Substitutions in a minibinder against a YbaK domain protein

The target is a YbaK/aminoacyl-tRNA synthetase-associated domain-containing protein from the Bacteroidota/Chlorobiota group.

Target sequence: MPISEKLQKLLQEEKVKYEILPHPKAYTAQEVAHSLHTSGKQCAKAVIITVDGKYHMAVIPAHHKVNLQKIKDILKAIDIKLAKEDDLRTLFPDSELGAEPAMGNLYNMPVLIAWQLAEKEEIIFNAGSHTECIKMNYKDYEKITKPIVGDISDIPL

Starting binder: GPLTPEEKELKAAKEELKKNQEDVKLMRKFLEALGKAVAKDKELAANFAKSLELAKGAPDFEEEMMFHVVMNPPLNEFIQRI

The two are predicted to dock like this:
Amino acid sequence: MPISEKLQKLLQEEKVKYEILPHPKAYTAQEVAHSLHTSGKQCAKAVIITVDGKYHMAVIPAHHKVNLQKIKDILKAIDIKLAKEDDLRTLFPDSELGAEPAMGNLYNMPVLIAWQLAEKEEIIFNAGSHTECIKMNYKDYEKITKPIVGDISDIPL
Amino acid sequence: GPLTPEEKELKAAKEELKKNQEDVKLMRKFLEALGKAVAKDKELAANFAKSLELAKGAPDFEEEMMFHVVMNPPLNEFIQRI
């Protein structure tokens, strides 16, 4: 089953409203946000990390960079690393690299989310490909994923 | 190579913003300094103008502009070099 179908089944079972938003593959992130008539600040990406050997999903604004030290402090972790590309291919065999859905519960991964995203009414993320996004209410997202909300990313300056 | 006066201003604004990344006044200062620093480079100026056009009219203009500037590869590369 394609990951977008698995994601839609989950959301339908949870009885939450969502939109599937197709877009051209050639679009830059700026063009995608503009063409979807959405603010860039609602756009999220999933960054996979290992925390003391266990996979976690850091959900951060698309234009941010994950801050591993901030996450280490929040979780009181000893060892934290970015997941390797080969790990991503194994964990997300049905997603294009970099388009992993920002719903860690689909993969039995604990979720951390940047507080900036938690303040928005809606969240937007890739639905397994670089040509499809999903948009949903943040409160519904939070109910499903049960994330740790925190300060976990920075604008890359 | 030595920074131009505009690039020195940008560097100072960038360092201030790093310390308080959610401060809208610091975002504005940074964005104004960026616009000045790229004004004489045709490619960078065109990319800055594109980002400005995409952010125009947003109720949270400075935050929206930061998104577009960071997600624009030529502008982001320039910012990283400073």

All structures and outcomes here are computed predictions for the binding interface, not measurements.

Round 1 is A58→F, which appears beneficial to predicted binding. Alanine in this binder loop has no steady partner, whereas the phenyl ring reaches target T38 and S39, probably burying more surface. The backbone of neighbouring P59 also gains a hydrogen bond to target K41. This becomes the current lead.

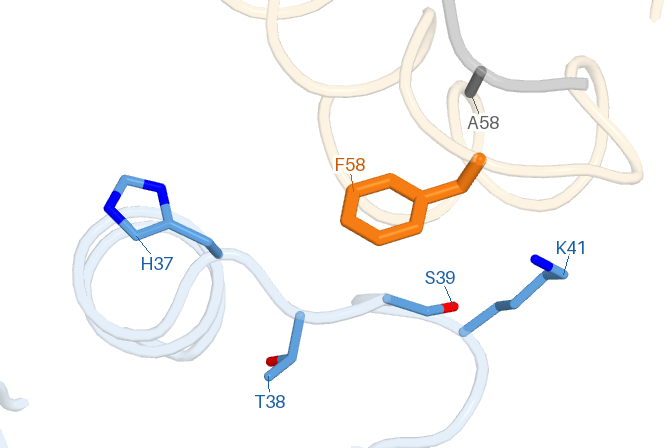
A58→F near target H37, T38, S39 and K41, with the old side chain gray, the new one orange and the target blue. These views use one predicted model apiece and draw its polar contacts as dashes; a bond that most other predictions lack is treated as absent in the text.

Round 2 tries V70→A, and the modelled binder is likely looser than the current lead. Both side chains sit in helix 4 against target H63 and P156, but alanine presumably fills that space less well. Valine stays.

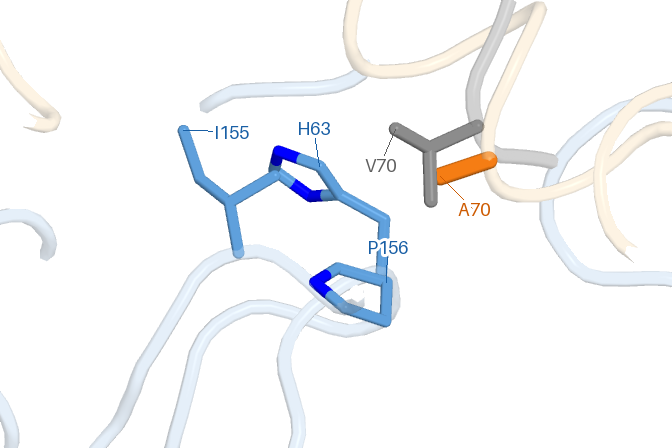
V70→A beside target H63, I155 and P156.

In round 3, the binder with L17→I + L54→I + M71→L is expected to bind less avidly. In helix 1, I17 keeps the contact with target L157, and in helix 4, L71 adds target Q30 to A29 and H63. In helix 3, however, I54 loses target Q30 and only grazes H34. Isoleucine's branching may fit poorly there, though no substitution is isolated. None is kept.

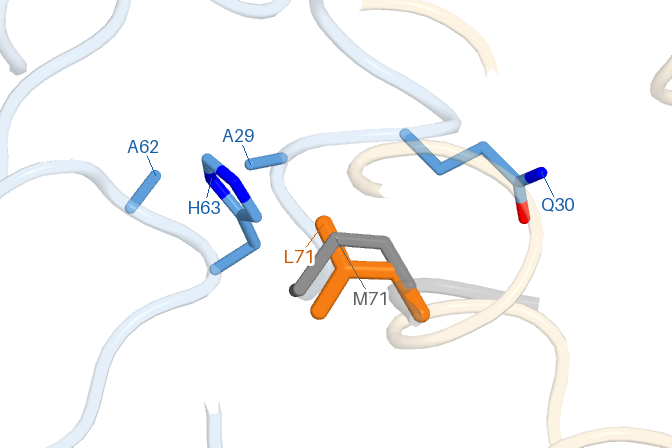
M71→L among target A29, Q30, A62 and H63.

With round 4's K18→E + E63→K + F67→L in place, predicted engagement is far worse. The variant cannot be placed reliably, so only the old contacts offer clues. K18 lies against target L157, E63 pairs with target K120, and F67 nestles among target A29, Q30, A33, G40 and H63. Charge repulsion and loss of the ring are both plausible causes. The current lead stands.

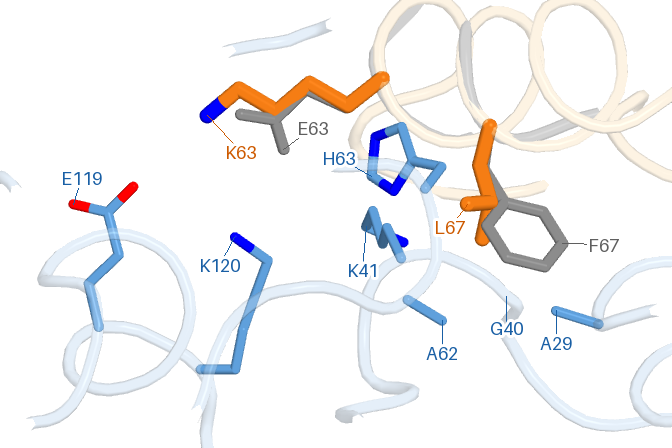
F67→L and E63→K laid onto the earlier pose, near target A29, G40, K41, H63 and K120.

Round 5's K42→P variant is a keeper, predicted to bind better. Neither residue at this helix 3 position steadily touches the target, and binder E63 even loses its salt bridge to target K120, so contacts don't explain the gain. Proline may stiffen the start of the helix. The current lead now carries F58 and P42.

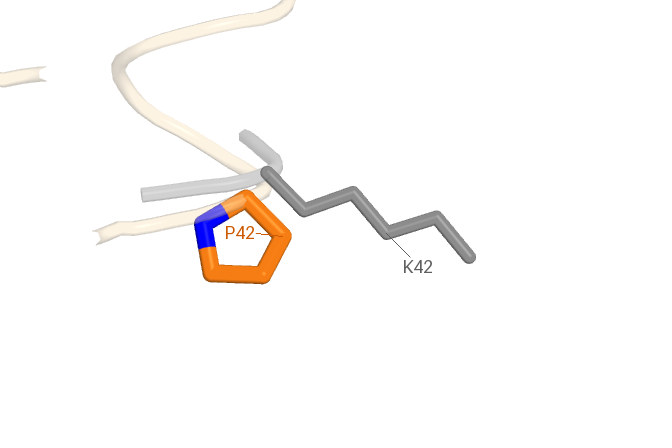
K42→P, with no target residue close enough to draw.

Round 6, P73→G, appears strongly detrimental to modelled binding, and no dependable binding arrangement emerges. P73 has no steady target contact in the current lead, so a lost contact is no explanation. Flexible glycine may loosen the start of helix 5. Proline stays.

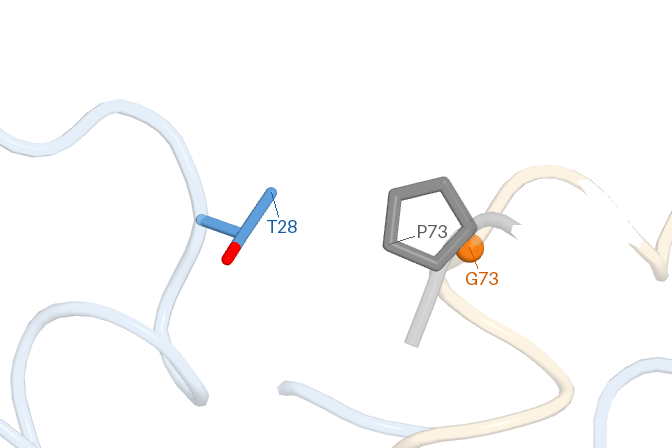
P73→G near target T28.

Round 7 brings E22→R + F30→Y + E64→Y, and the computed complex is likely much looser. Loop residue R22 still touches target W115 but loses the hydrogen bond to Q116, while Y30 in helix 2 settles against target L157. In helix 4, Y64 trades glutamate's bonds to target S39, G40 and K41 for one to the T38 backbone. Those polar losses may outweigh the added bulk. All are discarded.

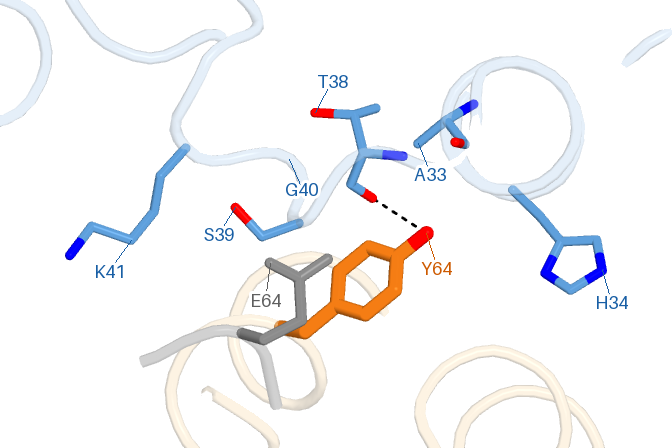
E64→Y beside target T38, S39, G40 and K41.

In round 8, the binder with E64→L alone should bind far less avidly, according to the prediction. Leucine still touches target S39, but cannot hydrogen-bond to it or the G40 backbone, or form a salt bridge with K41. This suggests the site needs the carboxylate, so glutamate stays.

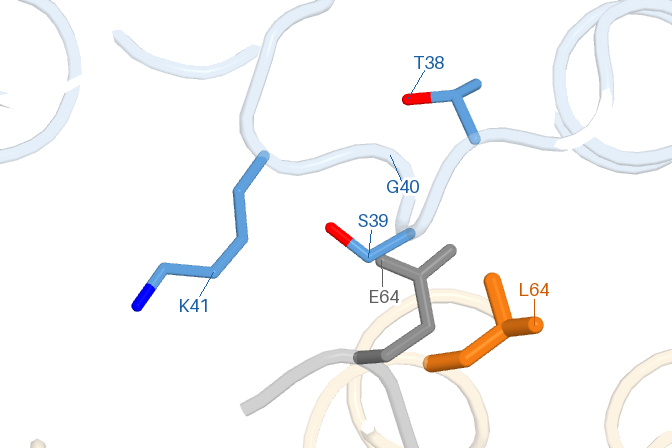
E64→L beside target T38, S39, G40 and K41.

With round 9's reversion F58→A in place, the target is predicted to be engaged far worse. The contacts with target T38 and S39 vanish, along with binder P59's backbone bond to target K41. This mirrors round 1 and suggests the ring also helps position its loop. F58 stays.

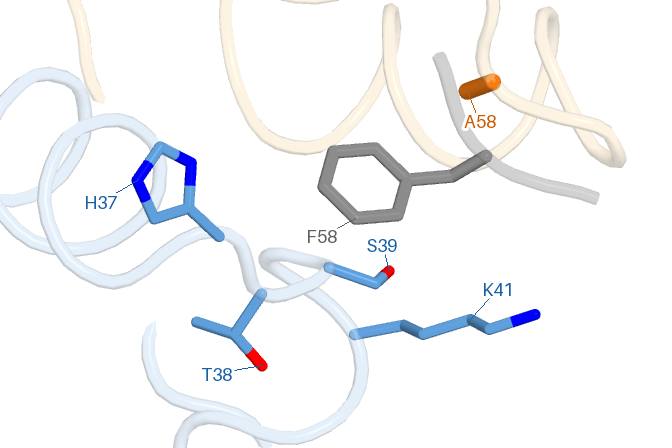
F58→A near target H37, T38, S39 and K41.

Round 10's M27→K + N47→H + D60→N variant is one to keep, with better predicted binding. K27 in helix 2 just brushes target I155, H47 in helix 3 has no steady partner, and loop residue N60 rests against target K41 as aspartate did. Binder E63 regains its salt bridge to target K120, and E64 its bond to the target K41 backbone. Those bonds may help, but no single substitution can be credited. All three enter the current lead.

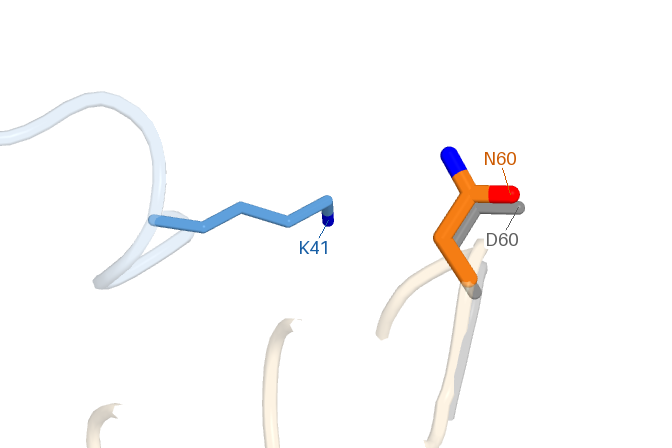
D60→N beside target K41.

Round 11, N60→S + E63→D + V70→R, appears very detrimental to computed binding. S60 hardly reaches target K41, and the shorter D63 loses target K120. R70 adds a hydrogen bond to the target H63 backbone and a contact with I155, but brings charge into a largely nonpolar spot. Any of these could contribute, and none is kept.

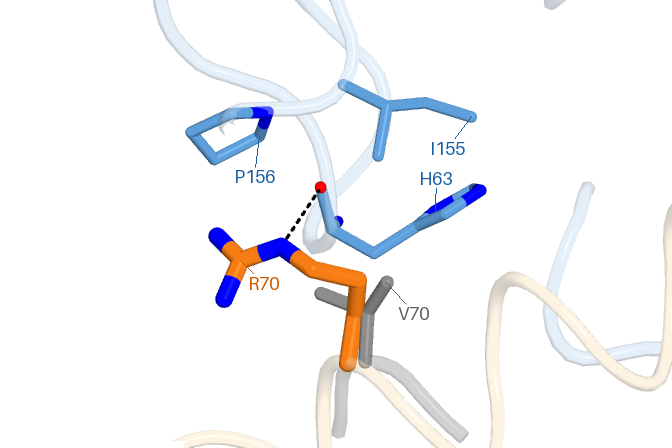
V70→R beside target H63, I155 and P156.

Round 12 tries L10→F + F58→S + N60→D, giving a binder modelled as much looser. Position 10 in helix 1 has no steady contact either way. D60 gains a salt bridge to target K41, while binder P59 and E64 lose their bonds to that lysine. S58 gives up target T38 and S39, making the missing ring a likely contributor given round 9. The current lead stands.

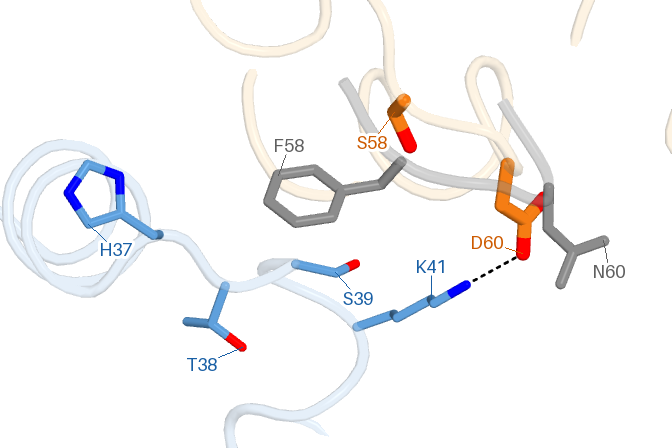
F58→S and N60→D near target H37, T38, S39 and K41.

In round 13, the binder with V70→F is expected to bind about as avidly as the current lead. The ring keeps target P156 and exchanges H63 for I155 and L157. Together with round 2, this suggests that valine's worth of nonpolar bulk is needed and more adds little. Valine stays.

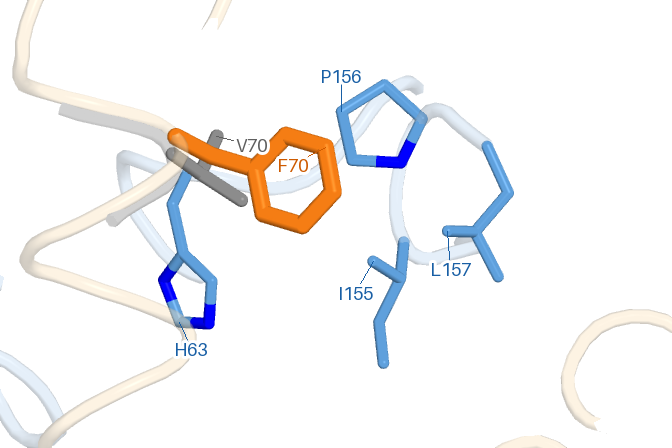
V70→F beside target H63, I155, P156 and L157.

With round 14's P59→E + H68→L + M71→Q in place, modelled engagement is far worse. E59 loses the loop's backbone bond to target K41. In helix 4, L68 reaches target H34 but loses the hydrogen bonds to Q30, and the more polar Q71 keeps target H63 but leaves A29. The damage could come from any of them, and none carries forward.

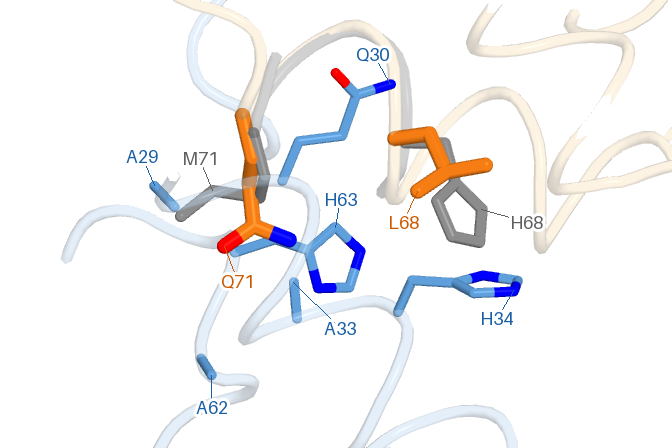
M71→Q and H68→L near target A29, Q30, H34 and H63.

Round 15's F67→M variant is one to drop, predicted to bind far worse. Methionine keeps target Q30, G40 and H63 and adds K41, but loses A29 and A33. Binder S51 and L54 also slip off target Q30. A flexible chain apparently cannot fill this hollow as the flat ring does, which would fit round 4 too.

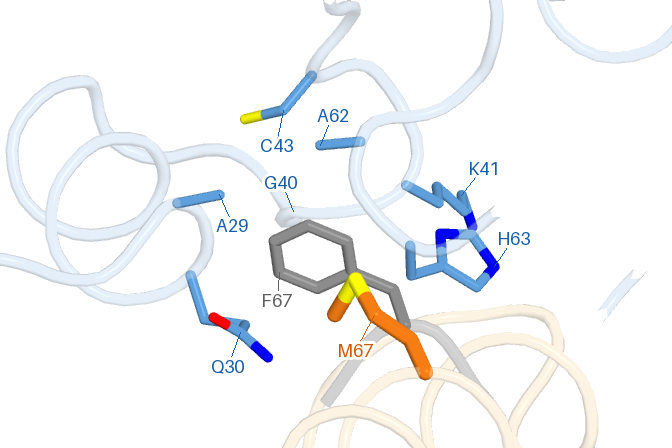
F67→M among target A29, Q30, G40, K41 and H63.

Round 16, L54→N + E64→D + M66→S, appears highly detrimental to predicted binding. N54 loses target H34 and scarcely meets Q30. D64 keeps the salt bridge to target K41 but loses the hydrogen bonds along S39 to K41, perhaps for lack of reach. S66 in helix 4 stays against target I155 and adds a hydrogen bond to H63. The effects can't be separated, and all are discarded.

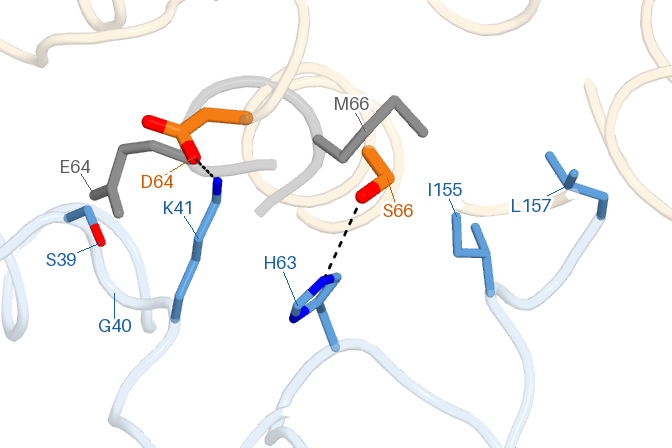
E64→D and M66→S near target S39, G40, K41, H63 and I155.

The best design is therefore round 10's, carrying M27→K + K42→P + N47→H + A58→F + D60→N. It is predicted to bind far better than the start, with a confidently modelled interface.

Final binder: GPLTPEEKELKAAKEELKKNQEDVKLKRKFLEALGKAVAKDPELAAHFAKSLELAKGFPNFEEEMMFHVVMNPPLNEFIQRI

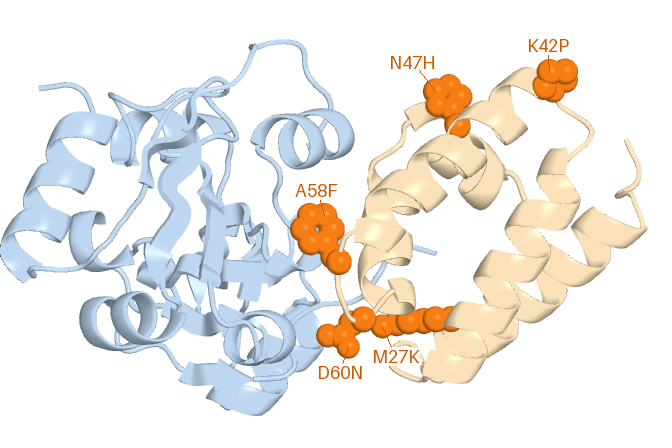
The final complex, with the target pale blue, the binder pale orange and side chains that differ from the start as orange spheres.

For this target, the predictions favor a binder built around helix 4 and the loop before it. Single substitutions support an aromatic ring at 67 between target A29, A33, G40 and H63, another at 58 over target T38 and S39, and glutamate at 64 bonding along target S39 to K41. Position 70 suits valine or phenylalanine against target P156. Prolines at 42 and 73 are favored, perhaps for shape, and P73 touches target T28 in the final model.

Evidence is weaker for L54, H68 and M71 around target A29, Q30 and H34, for P59 and E63 near target K41 and K120, and for E22 by target Q116, since these change only in combinations. The same goes for N60 and the helix 1 contacts with target L157. The predictions argue against removing either ring, putting a nonpolar residue at 64, shrinking 70 to alanine or placing glycine at 73, and a new hydrogen bond or salt bridge is no guarantee of a gain.